# A minibinder along the strands of a DUF6228 protein

The starting design was a 64-residue minibinder set against a bacterial protein of the DUF6228 family.

Target sequence: MVEEDKTSPAVHVGGGRPRAIKLCFHRLTRSFPEEQDDSMRDFLVTAHSEAVQIEVTVRPWAGDGLDVFLAELAEEFRGWNGARIWRSLERDLTLSAEHAGSHVQLTWGLHDRLPDDEWHFEATTDHAPGEAMRNLAIEMRTFLESEPLE

Starting binder: IRIYNIDDLFKKDSDAPASMILSIPDGDGDEVELGFDEDGDFVWSSVDPETARAALEDFLARFR

Here is the predicted structure of the unmutated complex.
Amino acid sequence: MVEEDKTSPAVHVGGGRPRAIKLCFHRLTRSFPEEQDDSMRDFLVTAHSEAVQIEVTVRPWAGDGLDVFLAELAEEFRGWNGARIWRSLERDLTLSAEHAGSHVQLTWGLHDRLPDDEWHFEATTDHAPGEAMRNLAIEMRTFLESEPLE
Amino acid sequence: IRIYNIDDLFKKDSDAPASMILSIPDGDGDEVELGFDEDGDFVWSSVDPETARAALEDFLARFR
Repeated sequence: MVEEDKTSPAVHVGGGRPRAIKLCFHRLTRSFPEEQDDSMRDFLVTAHSEAVQIEVTVRPWAGDGLDVFLAELAEEFRGWNGARIWRSLERDLTLSAEHAGSHVQLTWGLHDRLPDDEWHFEATTDHAPGEAMRNLAIEMRTFLESEPLE
Repeated sequence: IRIYNIDDLFKKDSDAPASMILSIPDGDGDEVELGFDEDGDFVWSSVDPETARAALEDFLARFR
């Protein structure tokens, strides 16, 4: 039945350890609230631990296909050669995926907004091929299709 | 970008593979990279740790 708690739409990646940094995809909002175009969204990606908080806004999001990208990786659970690359429209968020045999390594990049582009942060997370990747893809799709905040 | 306690990033060395990398400018047009493991413990930097820390402090002072 209804088992999913959706009090605040979010996706959490990594961070199972007490001091570990974790990534949170959250706070989906409308990119242009004064316009009638409701197809574009912004959202936050926050890398957080007790020592650090690194945050970017991914904007505009116009269905750039992160959820589809993840779903396609999940379908190729047997593996692929090299890196598969995805990036948001403005490159605020990037994702590089490599299949390392027994697991998929995802490297998430959070980037300083253009034109400044002075810093970036990368975090690599490991996922079992297949089910874990599929669950991540489903969670991301659910977030990206959720009702934007006001 | 916010770092609440920069000392915590450098307080313990780790033998584990780095799973997090922060890249910042060094002021000379090059980049300084700092690697941390899954627990956030310092693993390596592209320059010596004292230089990496100084670069980070200088960068944060300019950030905003």

The binder's first strand, from Ser19 to Ser23, paired through its backbone with the target's His120, Glu122 and Thr124. Its N-terminal loop ran beside target residues Ala51 to Ile54, its second helix reached the target's Glu118 and Trp119, and an acidic loop faced the target's Arg17 and Arg19.

Nothing here was measured: all structures and effects on binding were computed. Each round made substitutions in the binder and compared the result with the running best.

## The loops and the paired strand

Round 1 changed Ile1 to Met and Glu38 to Asp. Ile1 had rested on the target's Ile54, and Glu38 had formed a salt bridge with its Arg17. According to the prediction, the pair made the binder better at holding the target, and it became the running best. Met1 reached the target's Trp119 as well as Ile54, while Asp38 only grazed its surroundings. The longer reach of methionine was a plausible cause, though it was not tested alone.

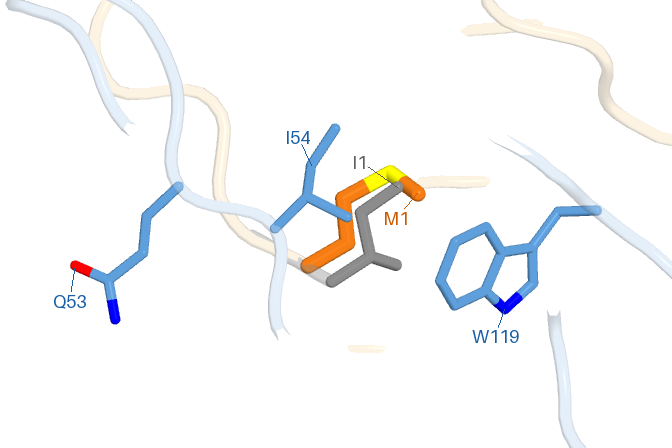
Ile1 to Met beside target Gln53, Ile54 and Trp119, with the old side chain gray, the new one orange and target residues blue. Here and below, any dashes link polar atoms that lie close in one sampled model; a bond that most other predictions lack is treated as absent in the text.

Round 2 changed Asn5 to Thr and Ile24 to Thr, residues that had only brushed the target's Ala51 and Glu118, respectively. The change was predicted to hurt binding badly and was discarded. No reliable bound arrangement emerged. Such light contacts could not explain this, but Ile24 may have supported the binder's own fold.

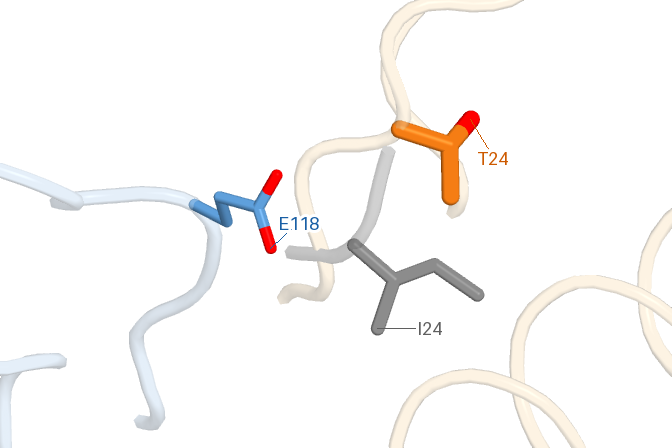
Ile24 to Thr near target Glu118, with the variant laid onto the earlier design's pose.

Round 3 changed Arg2 to Lys, Ile21 to Arg and Leu34 to Ile. The first two had backbone hydrogen bonds to the target's Gln53 and Glu122, respectively; Leu34 had no lasting contact. With these in place, predicted binding stayed about level, and the running best stood. Both bonds survived, as backbone bonds often do when side chains change, although binder Ile3 left the target's Val52.

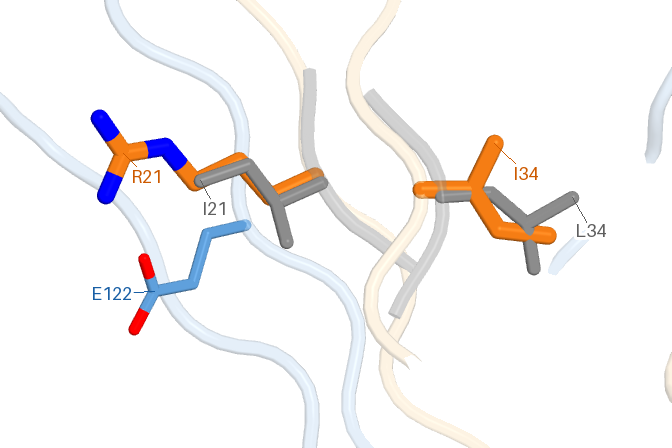
Ile21 to Arg and Leu34 to Ile, shown with target Glu122.

Round 4 changed Arg2 to Leu and Ser23 to Lys. Arg2 had bonded to the target's Gln53 backbone, while Ser23 had both paired with and leaned on its His120. The prediction made this binder worse at holding the target, and it was set aside. All those contacts persisted, leaving the decline unexplained.

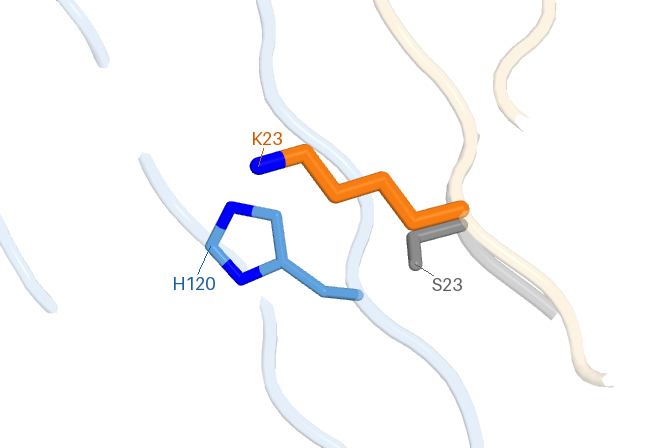
Ser23 to Lys beside target His120.

Round 5 changed Ser19 to Thr and Ser23 to Arg, at the strand's backbone links to the target's Thr124 and His120. The change hurt computed binding and was not kept. Both links held, and Arg23 even added a hydrogen bond to His120. A long cation had now appeared at position 23 in two weaker variants, suggesting a poor fit, though each carried another substitution.

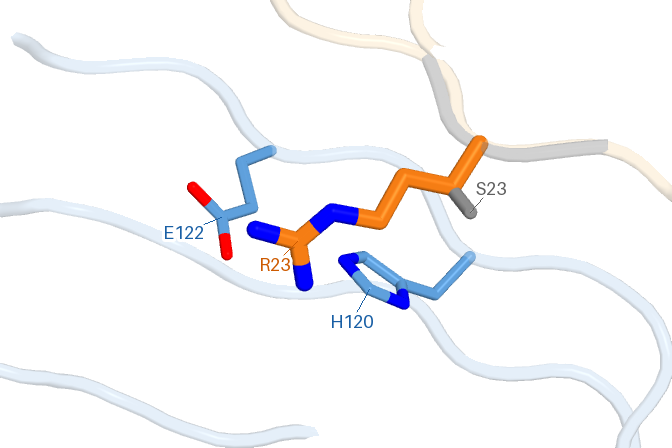
Ser23 to Arg beside target His120 and Glu122.

## The second helix and the strand's side chains

Round 6 changed Arg2 to Leu, at the backbone link to the target's Gln53, and Phe59 to Tyr, where the ring had lain against its Trp119. With both in place, modelled binding fell, and neither was retained. Tyr59 stayed on Trp119 and bonded to the target's Asp117 backbone, but binder Met1 lost Trp119 and binder Arg62 lost its salt bridge to the target's Glu118. Accommodating the hydroxyl may have disturbed these neighbours, although Leu2, shared with round 4, was also suspect.

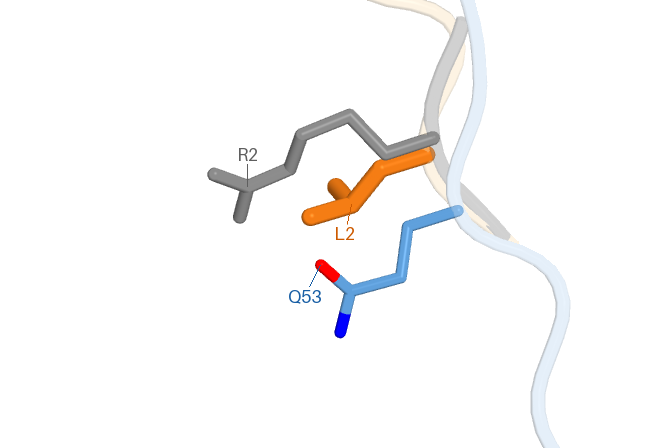
Arg2 to Leu beside target Gln53.

Round 7 changed Ile21 to Arg and Ala54 to Arg. Ile21 had paired with the target's Glu122 backbone, and Ala54 had made no stable contact. According to the prediction, the binder was essentially no better or worse at holding the target, so the running best remained. Arg21 kept the backbone bond without forming a salt bridge, and Arg54 found no partner.

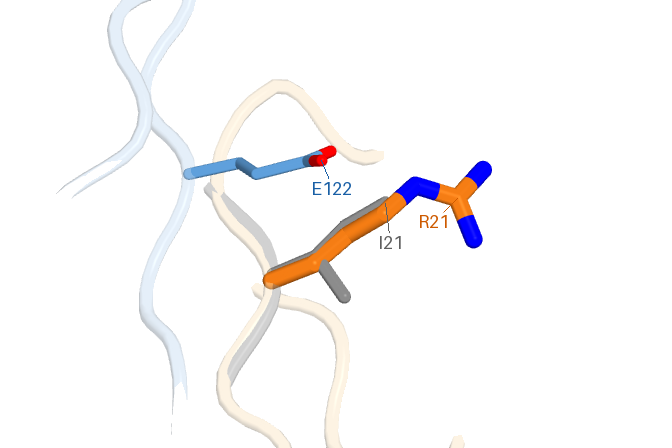
Ile21 to Arg beside target Glu122.

Round 8 changed Arg2 to Lys, Ser23 to Tyr and Ile24 to Phe. The old residues had, in turn, bonded to the target's Gln53, sat against its His120 and skimmed its Glu118. The change was predicted to help binding and gave a new running best. Tyr23 kept the His120 contacts while also packing against and hydrogen bonding to the target's Glu122. Lys2 kept its backbone bond, and Phe24 lightly touched the target's Glu118 and Trp119. Tyrosine's broad ring and polar tip offered the likeliest explanation, though the three substitutions were not separated.

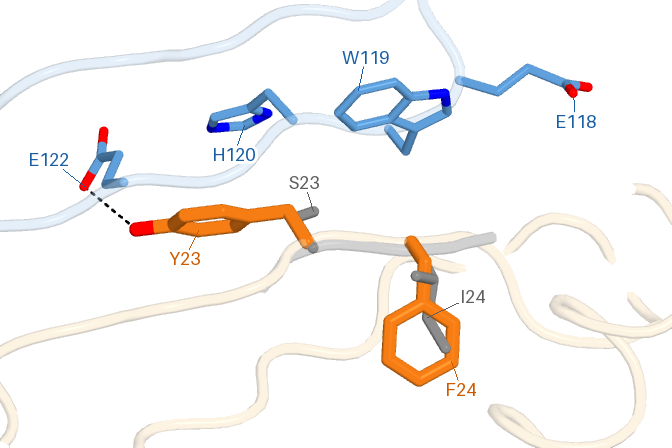
Ser23 to Tyr and Ile24 to Phe, with target Glu118, Trp119, His120 and Glu122.

Round 9 changed Met20 to Leu, Phe59 to Leu and Arg62 to Thr. Met20 had nestled against the target's Ile21, Phe121 and Ala123, Phe59 against its Trp119, and Arg62 had paired with its Glu118. With these in place, predicted binding fell, and the variant was dropped. Both leucines kept the same partners, but the salt bridge vanished and binder Leu9 left the target's Val52. Threonine, short and uncharged, probably could not replace arginine.

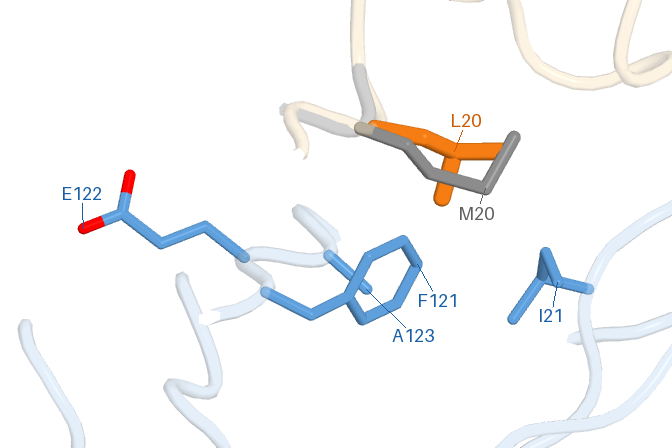
Met20 to Leu among target Ile21, Phe121, Glu122 and Ala123.

Round 10 changed Met1 to Lys, Leu22 to Ile and Glu31 to Pro. Met1 had covered the target's Ile54 and Trp119, Leu22 had met its Phe121, and Glu31 had grazed its His120. The prediction made the binder far worse at holding the target, and it was rejected. No dependable pose was found. A charge on a hydrophobic patch, altered branching against Phe121 or a proline in the binder's second strand could each have contributed.

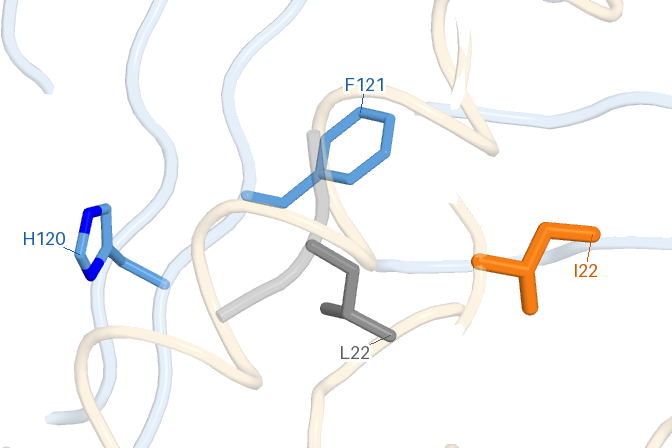
Leu22 to Ile near target His120 and Phe121, with the variant laid onto the earlier design's pose.

## The acidic loop and the hydrophobic face

Round 11 changed Lys11 to Ala and Asp41 to Arg. Lys11 had no persistent contact in the running best, whereas Asp41 formed a salt bridge with the target's Arg19. The change helped computed binding and was carried forward. Neither new residue held a contact, but the surroundings shifted. Binder Met20 and Phe36 gained the target's Val52, and Asp38 settled on its Ala20, while binder Leu9 lost Val52 and Asp39 lost its bridge to the target's Arg17. The benefit may have come indirectly from this repacking.

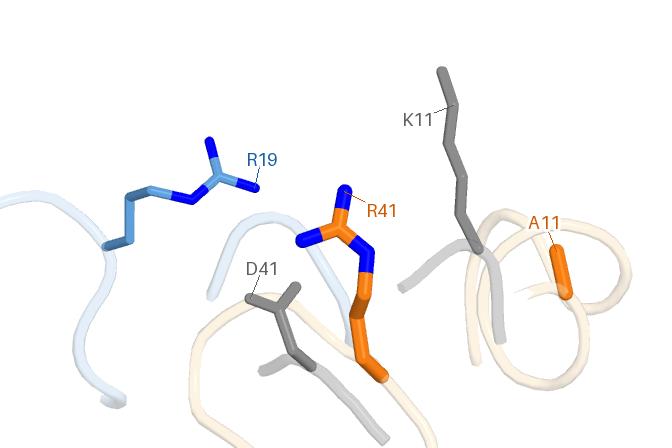
Asp41 to Arg and Lys11 to Ala, shown with target Arg19.

Round 12 changed Met20 to Lys, Ile21 to Asn and Phe24 to Asn. Met20 had lain against the target's Ile21, Val52 and Phe121; binder Ile21 had paired with its Glu122, and Phe24 had brushed its Glu118 and Trp119. With these in place, predicted binding fell steeply, and the running best stood. The model found no convincing pose, plausibly because the strand had lost three hydrophobic side chains and now pointed a charge at a nonpolar surface.

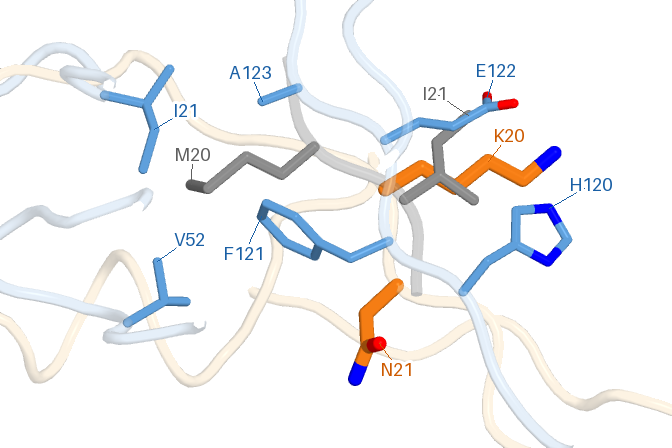
Met20 to Lys and Ile21 to Asn near target Ile21, Val52 and His120 through Ala123, with the variant laid onto the earlier design's pose.

Round 13 changed Ser19 to Thr, Met20 to Gln and Ile21 to Arg. Met20 had occupied that same hydrophobic patch, while its neighbours paired with the target's Thr124 and Glu122. According to the prediction, this binder held the target less well, and it was not kept. The backbone bonds remained, but Gln20 lacked the contact with the target's Val52. Since Arg21 had appeared in two neutral variants, suspicion fell on the polar glutamine or on Thr19.

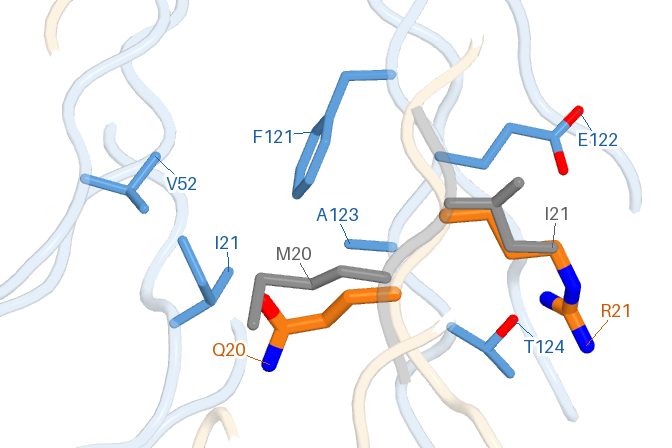
Met20 to Gln and Ile21 to Arg, with target Ile21, Val52 and Phe121 through Thr124.

## The surfaces around target His120 and Gln53

Round 14 changed Lys2 to Arg and Tyr23 to Arg. Lys2 had bonded to the target's Gln53 backbone, and Tyr23 had spanned its His120 and Glu122. The change was predicted to hurt binding severely and was discarded. Arg23 made a hydrogen bond to His120 and a salt bridge to Glu122, yet the packing gained in round 11 disappeared. Arginine and lysine had seemed interchangeable at position 2 in round 3, which pointed to position 23.

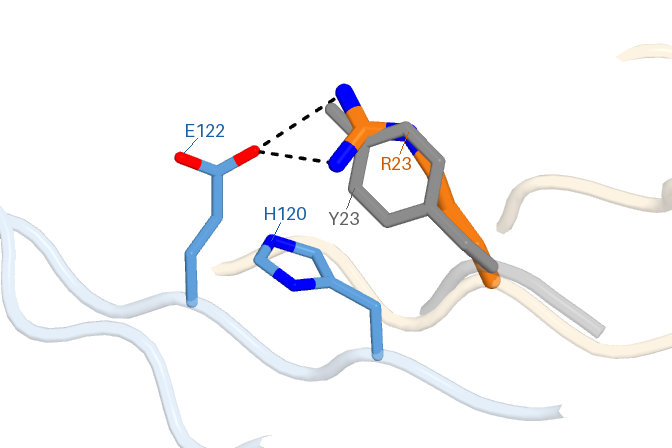
Tyr23 to Arg beside target His120 and Glu122.

Round 15 changed Ser19 to Thr, Tyr23 to Arg and Ala54 to Arg. Ser19 had paired with the target's Thr124, Tyr23 had covered its His120 and Glu122, and Ala54 had no regular partner. With these in place, modelled binding fell sharply, leaving the running best unchanged. Arg23 bridged to Glu122 but no longer packed on either residue, and the round 11 packing was again lost. An exposed ion pair, competing with water, was probably a poor exchange for the ring.

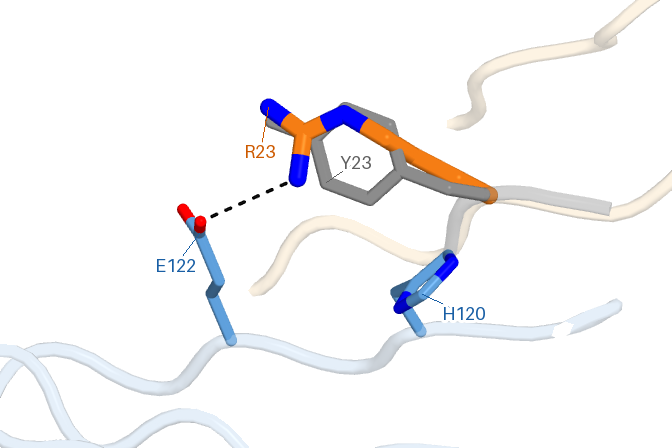
Tyr23 to Arg, shown with target His120 and Glu122.

Round 16 changed Ile21 to Arg, Tyr23 to Arg and Asp38 to Glu. Ile21 had paired with the target's Glu122, Tyr23 had lain across its His120 and Glu122, and Asp38 had engaged its Arg17 and Ala20. The prediction made the binder much worse at holding the target, and it was set aside. Arg23 bridged to Glu122 and Glu38 to Arg17, but binder Met20 and Phe36 again left the target's Val52. Three large declines with different companions strongly implicated the replacement of tyrosine by arginine.

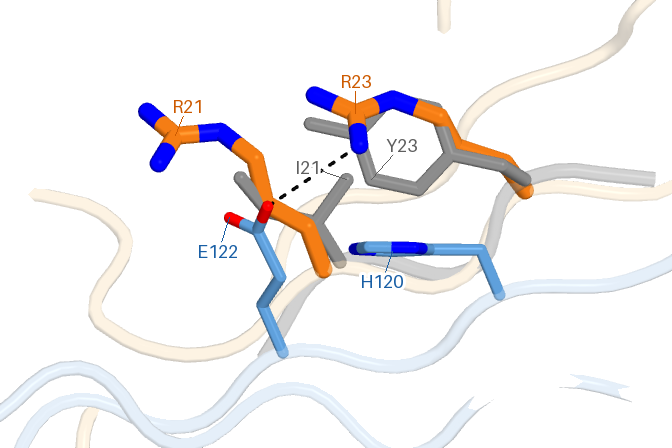
Tyr23 to Arg and Ile21 to Arg, with target His120 and Glu122.

Round 17 changed Lys2 to Trp, Phe59 to Ile and Arg62 to Gln, whose partners had been the target's Gln53, Trp119 and Glu118, respectively. The change greatly hurt predicted binding and was rejected. Trp2 kept the backbone bond, but Ile59 lost Trp119 and Gln62 scarcely reached Glu118. The round 11 packing also went, and binder Arg41 came near the like-charged target Arg19. Losing both helix contacts was a likely cause, though Trp2 could not be cleared.

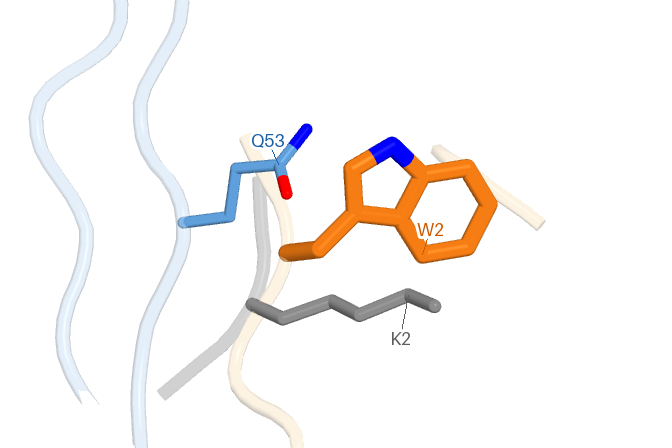
Lys2 to Trp beside target Gln53.

## What the target favors

The best design overall came from round 11. It carried Met1, Lys2, Ala11, Tyr23, Phe24, Asp38 and Arg41, and was predicted to bind far better than the start, with a confidently modelled interface.

Final binder: MKIYNIDDLFAKDSDAPASMILYFPDGDGDEVELGFDDDGRFVWSSVDPETARAALEDFLARFR

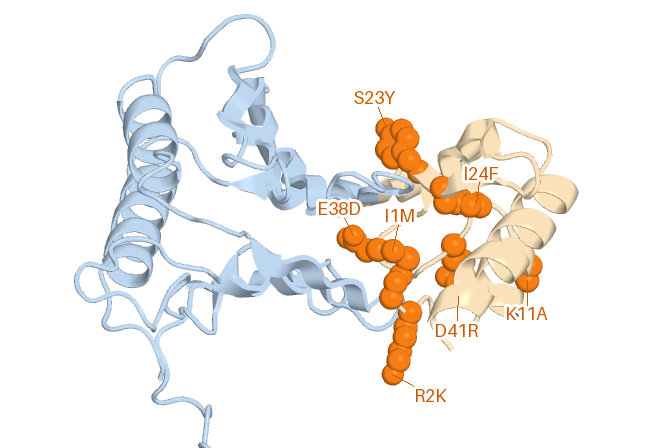
The final complex, with the target pale blue, the binder pale orange and side chains that differ from the start as orange spheres.

The predictions favored a binder whose positions 19, 21 and 23 paired with the target's Thr124, Glu122 and His120, and whose Lys2 and Tyr4 paired with its Gln53 and Ala51. Hydrophobic side chains accompanied this framework: Met20, Leu22 and Phe36 on the target patch of Ile21, Val52 and Phe121, and Met1 and Phe59 on the target's Trp119. The best-supported preference was tyrosine at binder position 23, lying across His120 and Glu122.

Charge appeared useful at the edges, with binder Arg62 facing the target's Glu118, and Asp38 and Asp39 facing its Arg17 and Arg19. Binder position 21 tolerated arginine, and the salt bridge from position 41 was dispensable. The predictions argued against arginine at 23 and, less firmly because substitutions came in groups, against polar residues at 1, 20 or 24 and against replacing Phe59 or Arg62. Added salt bridges did not rescue designs that had lost packing.